Editing an antibody Fv against a zinc-ribbon domain-containing protein from Atribacterota

Target: MVLEGEVLKNYWNIFRLKMHLRSLIGEKDQGFLSLGKKAFQLIHDKELEREDLKENVQEILSIEDEIDQVREALHREMGQPPRKQCQSCGKYIDTYARYCPHCGNIQERSKSE

Starting Fv, with heavy (H:) and light (L:) chains each numbered sequentially: VH: QVQLVQSGSELKKPGASVKVSCKASEYLERKLYMNWVKQAPGQGFEWMGWINTYIGKTTYAQGFTGRFVFSLDTSVSTAYLQISSLKAEDTATYYCANHFHKALLYWGQGTTVTVSS VL: DVVMTQTPPSLPVNPGEPASISCRSSQSLLDSNGDNLLHWYLQKPGQSPQLLIYKASNRLSGVPDRFSGSGSGTDFTLKISWVEAEDVGVYFCSQGNYEPSTFGGGTKLEIK

Co-folded model of the target and the binder:
Amino acid sequence: MVLEGEVLKNYWNIFRLKMHLRSLIGEKDQGFLSLGKKAFQLIHDKELEREDLKENVQEILSIEDEIDQVREALHREMGQPPRKQCQSCGKYIDTYARYCPHCGNIQERSKSE
Amino acid sequence: QVQLVQSGSELKKPGASVKVSCKASEYLERKLYMNWVKQAPGQGFEWMGWINTYIGKTTYAQGFTGRFVFSLDTSVSTAYLQISSLKAEDTATYYCANHFHKALLYWGQGTTVTVSS
Amino acid sequence: DVVMTQTPPSLPVNPGEPASISCRSSQSLLDSNGDNLLHWYLQKPGQSPQLLIYKASNRLSGVPDRFSGSGSGTDFTLKISWVEAEDVGVYFCSQGNYEPSTFGGGTKLEIK
């Protein structure tokens, strides 16, 4: 029960980080859209200066850095796979284990495969 | 723009506890990590560790694995550093900070904790 | 832990003179992307640190052009082309490639 709670927490952690990554990718797309609209208008009006887009570019670079940090956090969480209980002895084992390292019995495939 | 506002400086006796707060002007989760950094008087900086603002997972640097606890309250956009069983050597200014390209860009103003008998 | 050795510990300069601060790491700071994860901070009296240069040579927006960073691997330099009164404070290098992040001992820049 305590160990099963930790396995569910790991899945939850991965889910939350994946949702955050999806949100950041959307924010980056909106950042590029905003940059493009601003650049288009300034060029159309013949008023574009080098500094006009500086803030937009810095915002996009900041989002890209956050994306990189989330990808690193995901890699760490995915390197600690969730655990399941052995169907024969009840000891916690790796979710993808085909055989229990404690009792040697075969494990059924998980639905999420 | 991220602004990090920390709680006020504190004077404590050895053995007491302190809880330093760090409030983000925007959502705390706008940055993945909240770092804590110690600066003893007249000294350089020691990175104490971080807390992941999305999953609450903590990492403590080796010298900070015991009496130091990082926590979050996302409902008030605040991270906390709690130090228990205060010692004279804990006298320092403590900073919260967010990453930028593995550097620390956004810093709180610092909270000075003074531990004296 | 990666040791960051910063020299000199104190740097008195006249206004308008150049300044140079050295930072040496006990291990290479090149990451898997080829970036040198060496950063420079200024802590002005009574203030929190401010980032000046990240990844060895990238000047943060708003930092004057007279600040420049160079170096690779284990040896890095912060240069100030001409020192102004507002540059007074303690300069720190730090590395972000290895956990824990570690800092140099600082260089106190003073006007003579």

All structures and binding changes here were computed, not measured.

1. Under H:p.Leu32Pro and H:p.Tyr54Val, the predicted interface became far weaker. H:Leu32 had packed against target Gln69 and Val70 and hydrogen-bonded to Glu66 through its backbone, while H:Tyr54 had engaged target Arg16 and His20. The variant had no reliable pose. Proline lacks an amide hydrogen and restricts the backbone, so it may have disturbed CDR-H1, though neither edit was tested alone.

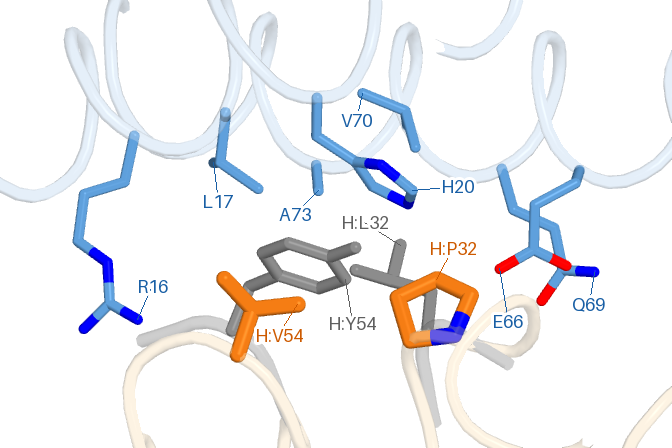
H:p.Leu32Pro and H:p.Tyr54Val overlaid on the earlier pose near target His20, Glu66 and Val70, with old side chains gray, new ones orange and target residues blue. Dashes in these pictures mark polar contacts in a single prediction; the discussion ignores those that don't recur across predictions.

2. The variant with H:p.Tyr33Ser, H:p.Tyr54Phe and H:p.His101Asp was predicted to bind far worse than the working design, still the starting Fv. It could not be placed with confidence. Serine was probably too short for H:Tyr33's hydrogen bond to target Arg76, and phenylalanine lacked H:Tyr54's hydroxyl. Aspartate put a negative charge where H:His101 had rested against target Asp65.

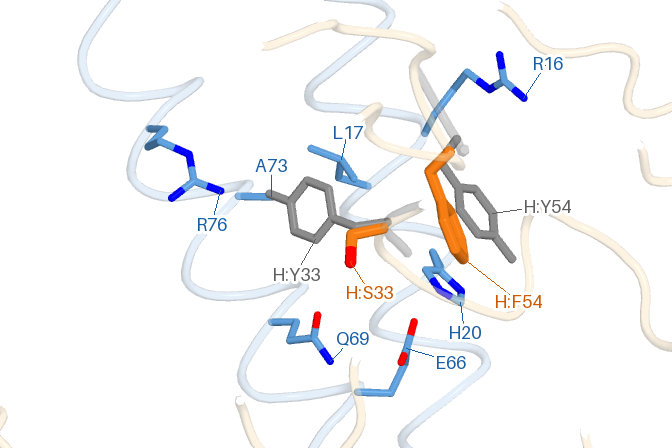
H:p.Tyr33Ser and H:p.Tyr54Phe on the earlier pose, near target His20 and Arg76.

3. The H:p.His101Lys and H:p.Lys102Arg variant bound far worse in the model. These CDR-H3 positions had contacted target Asp65 and Glu72, respectively, so positive side chains looked reasonable on charge alone. No trustworthy pose emerged, which suggested that shape mattered too.

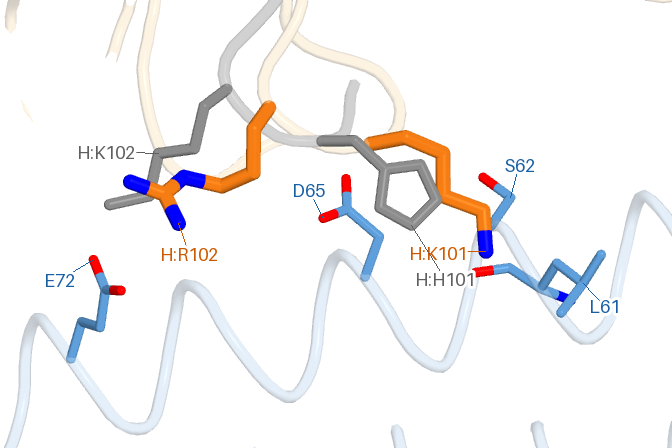
H:p.His101Lys and H:p.Lys102Arg on the earlier pose, near target Asp65 and Glu72.

4. Once H:p.Asn52Gly, H:p.Tyr54Leu and H:p.Ile55Arg were made, the Fv was expected to grip far more loosely, and its placement was uncertain. In CDR-H2, H:Asn52 had only grazed the target, H:Tyr54 had leaned on target His20, and H:Ile55 had packed against target Asn13, Leu17 and Glu77. Arginine may have fitted poorly beside Leu17, or glycine may have loosened the loop.

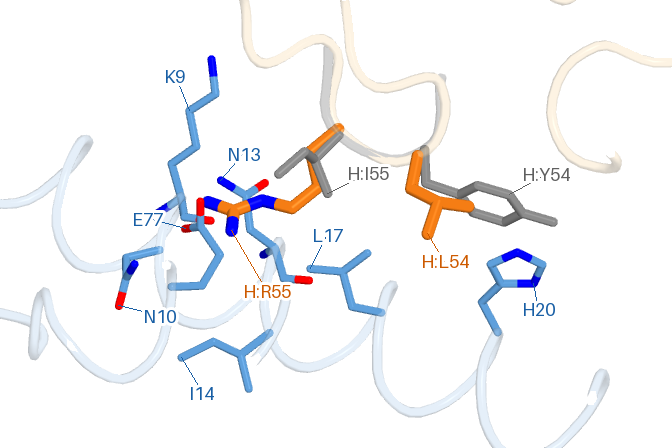
H:p.Tyr54Leu and H:p.Ile55Arg on the earlier pose, near target Asn13, Leu17 and His20.

5. With H:p.Lys31Gln and H:p.Leu32Gln, the computed interface weakened sharply, leaving no dependable pose. H:Lys31 had formed a salt bridge with target Glu66 and a hydrogen bond to Ser62. Glutamine removed that charge and also made the neighboring contact with target Val70 polar. Either change could have been costly.

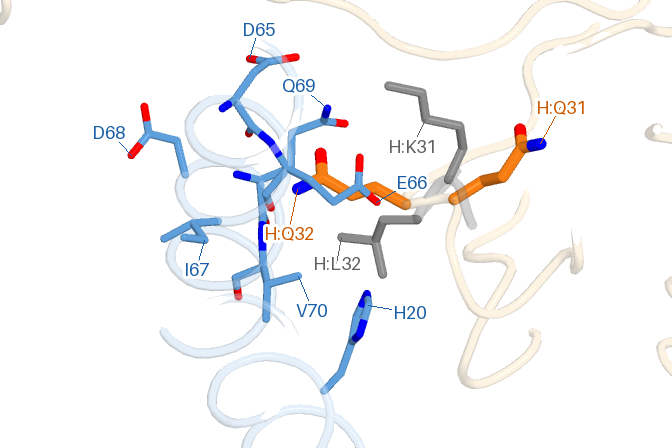
H:p.Lys31Gln and H:p.Leu32Gln on the earlier pose, near target Glu66 and Val70.

6. The H:p.Lys57Thr and H:p.His99Asn variant was judged better in the prediction and became the working design. H:Lys57's salt bridge with target Glu77 and H:His99's hydrogen bond to target Gln69 both gave way to glancing contacts. Those losses did not explain the gain, but they suggested neither bond was essential.

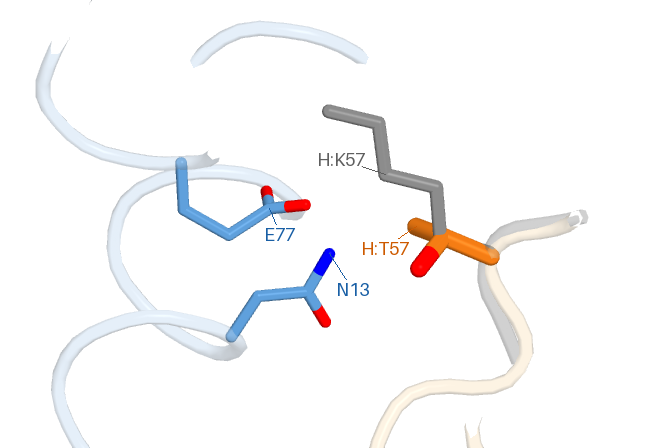
H:p.Lys57Thr near target Asn13 and Glu77, with the old binder laid onto the new pose.

7. The variant carrying H:p.Tyr33Arg, H:p.Ile55Val and L:p.Leu30Ile was predicted to bind far worse, with no settled pose. H:Tyr33 had been packing on target Gln69, and arginine there might have been repelled by nearby Arg76. Valine offered less surface than H:Ile55 to target Leu17. L:Leu30 had merely brushed target Ser88 and Cys89.

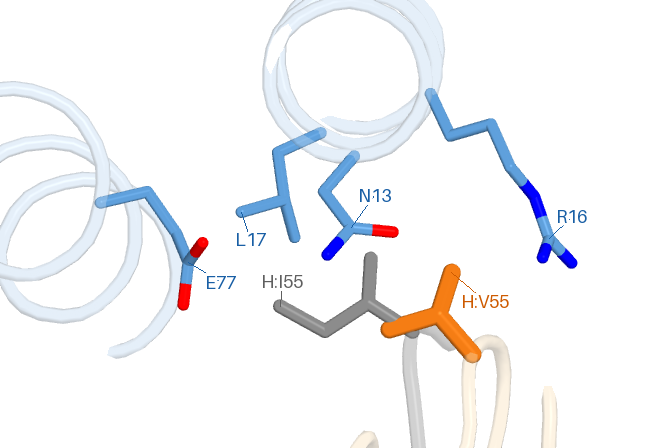
H:p.Ile55Val on the earlier pose, near target Asn13, Leu17 and Glu77.

8. After H:p.Lys102Leu, L:p.Leu30Ile and L:p.Tyr98Arg, the modelled grip was far looser. Leucine could not keep H:Lys102's salt bridge with target Glu72. In CDR-L3, L:Tyr98 had hydrogen-bonded to the backbone of target Gln87 and packed on Gly90, while L:Leu30 had contributed little contact. Without a credible pose, the cause stayed unresolved.

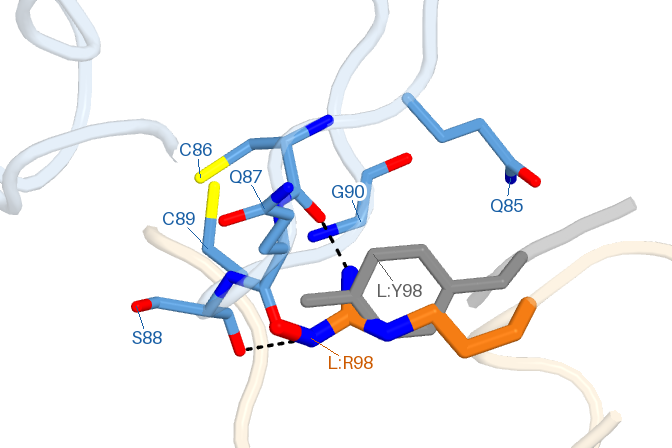
L:p.Tyr98Arg near target Gln87 and Gly90.

9. Under H:p.Tyr54Val and L:p.Glu99Leu, the predicted interface became stronger, and both edits were carried forward. H:Val54 gave up the hydrogen bond to target His20 but kept the backbone bond to Arg16 and packed against Arg16, Leu17 and His20. A compact hydrophobe apparently suited this patch, making proline the likelier problem in variant 1. L:Leu99 lost a backbone bond to target Gln85 and made no lasting contact. Elsewhere, H:Glu29 gained a backbone bond to target His20, H:Arg30 a salt bridge with Glu27, and H:Tyr33 its bond to Arg76 again.

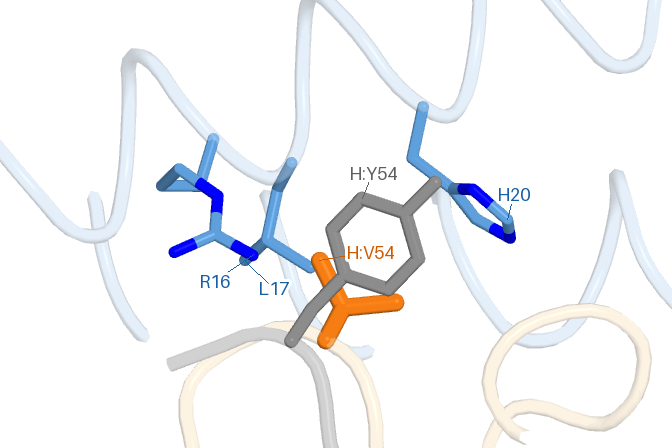
H:p.Tyr54Val beside target Arg16, Leu17 and His20.

10. The variant with H:p.Thr57Glu, H:p.Asn99His and H:p.Leu105Ala was computed to bind better and became the working design. Restoring H:His99 recovered the hydrogen bond to target Gln69. H:Glu57 sat near the like-charged target Glu77, and position 105 made no stable contact before or after. The pose shifted: H:Arg30 gained a salt bridge with target Glu66, H:Tyr33 packed on Gln69, and H:His101 bonded to the Gln58 backbone. Backbone bonds from H:Glu29, H:Leu32 and H:His101 were lost. The rearrangement may have brought the gain, but no single edit could be credited.

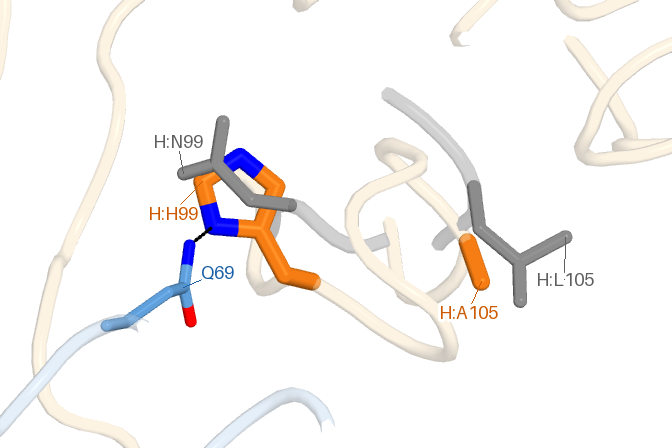
H:p.Asn99His and H:p.Leu105Ala, shown with target Gln69.

11. The H:p.Lys31Arg and H:p.Tyr33Asp variant was predicted to bind far worse. H:Arg31 kept the salt bridge with target Glu66, but H:Asp33 lost the bond to Arg76 and hardly reached Gln69. The pose moved, breaking H:His99's bond to target Gln69 and the links from H:Lys102 and L:Asn33 to target Asp68. Losing the tyrosine seemed the likelier cause.

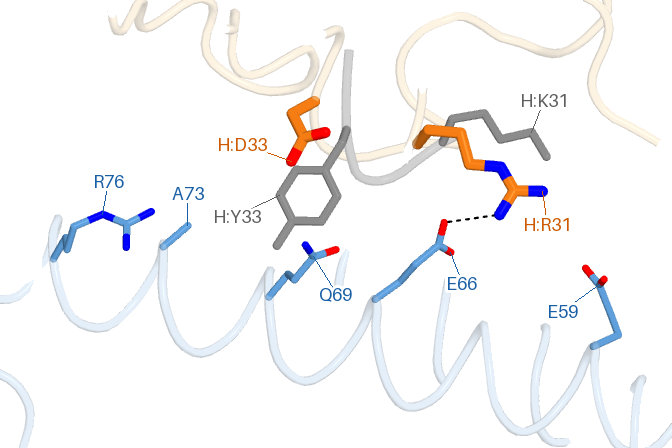
H:p.Lys31Arg and H:p.Tyr33Asp near target Glu66, Gln69 and Arg76.

12. Once H:p.Leu32Pro and H:p.Tyr33Thr were made, the expected grip loosened greatly, and no convincing pose remained. Together these CDR-H1 residues had covered target Gln69 and Val70 and reached Arg76. Proline and threonine were probably too short to span that stretch of helix.

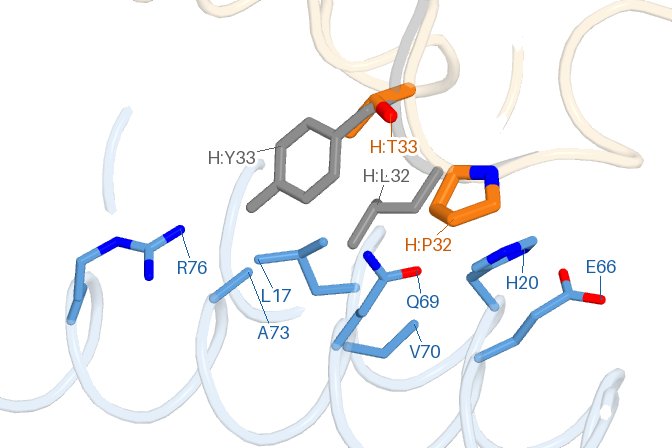
H:p.Leu32Pro and H:p.Tyr33Thr on the earlier pose, near target Gln69, Val70 and Arg76.

13. With H:p.Leu32Pro and H:p.His101Lys, the modelled interface was far weaker and the pose unresolved. Besides replacing the leucine against target Val70, this removed a histidine that now hydrogen-bonded to target Gln58 and Asp65 and packed on Gln58, Leu61 and Ser62. Flexible lysine may have been a poor stand-in for the ring, although the proline confounded the comparison.

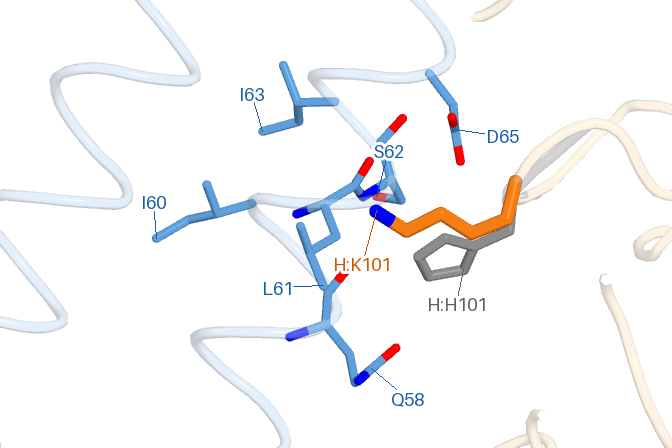
H:p.His101Lys on the earlier pose, near target Gln58, Leu61, Ser62 and Asp65.

14. The H:p.Tyr33Phe and L:p.Asp35Glu variant was judged worse in the prediction. H:Phe33 still packed on target Gln69 but had no hydroxyl for Arg76. L:Glu35, like the aspartate before it, sat near the like-charged target Asp65. The lost hydrogen bond was the most visible explanation, though the longer acid may have contributed.

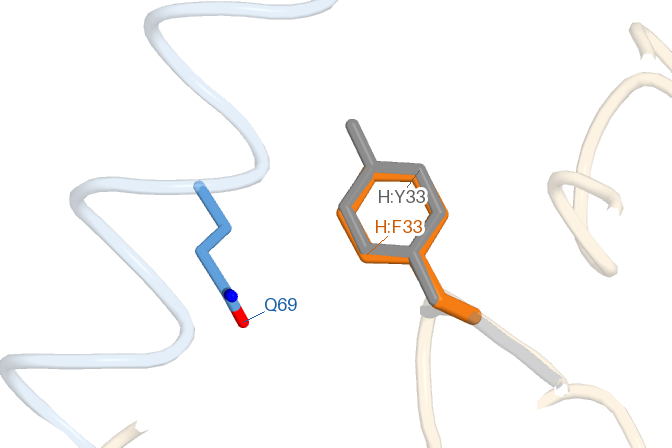
H:p.Tyr33Phe beside target Gln69, with the old binder laid onto the new pose.

15. The H:p.Leu32Phe and L:p.Tyr54His variant bound worse in the model. H:Phe32 kept target Gln69 and Val70 and added packing on Leu17, His20 and Ala73, yet H:Arg30 and H:Lys31 both lost their salt bridges with target Glu66. The bulkier ring may have nudged the loop. In the light-chain framework, L:His54 only skimmed target Gln58, to which the tyrosine had hydrogen-bonded.

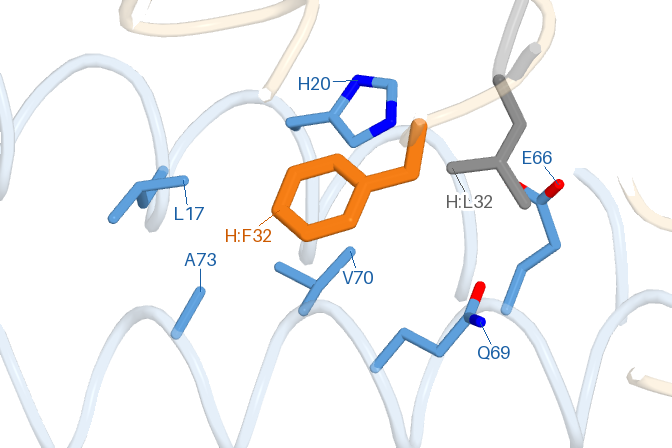
H:p.Leu32Phe among target Leu17, His20, Glu66, Val70 and Ala73.

The best design was variant 10, whose net edits were H:p.Tyr54Val, H:p.Lys57Glu, H:p.Leu105Ala and L:p.Glu99Leu. It was predicted to bind far better than the starting Fv, with moderate confidence in its interface.

Final sequence: VH: QVQLVQSGSELKKPGASVKVSCKASEYLERKLYMNWVKQAPGQGFEWMGWINTVIGETTYAQGFTGRFVFSLDTSVSTAYLQISSLKAEDTATYYCANHFHKALAYWGQGTTVTVSS VL: DVVMTQTPPSLPVNPGEPASISCRSSQSLLDSNGDNLLHWYLQKPGQSPQLLIYKASNRLSGVPDRFSGSGSGTDFTLKISWVEAEDVGVYFCSQGNYLPSTFGGGTKLEIK

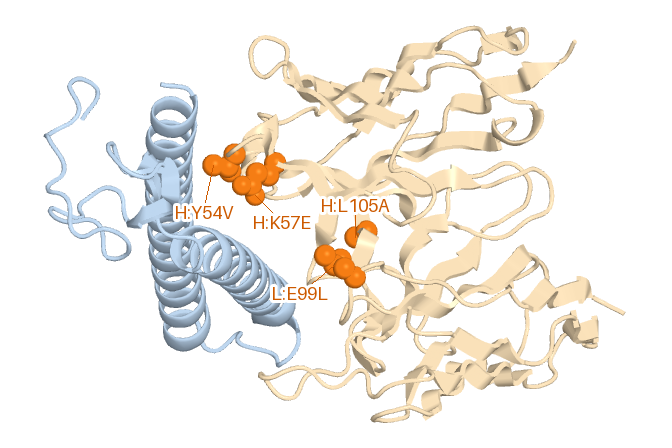
The final complex, with the target pale blue, the binder pale orange and side chains that differ from the start as orange spheres.

The predictions favored a binder that met this target's acidic helical surface with positive charges: H:Arg30 and H:Lys31 at target Glu66, H:Lys102 at Asp68 and L:Lys55 at Asp65. They favored aliphatic side chains at H:Leu32, against target Val70, and at H:Val54 and H:Ile55, around Leu17. Rings able to hydrogen-bond completed the interface: H:Tyr33 to target Arg76, H:His101 to Gln58 and Asp65, L:Tyr54 to Gln58 and, less critically, H:His99 to Gln69.

Since edits always came in groups, each preference was an inference. Still, every variant that replaced H:Leu32, H:Tyr33, H:Ile55, H:His101 or H:Lys102 lost predicted binding, whereas heavy-chain positions 54 and 57 had room for change. The predictions argued most consistently against proline at H:Leu32 and against small or charged replacements for H:Tyr33, and they did not favor extra packing that came at the expense of the salt bridges to target Glu66.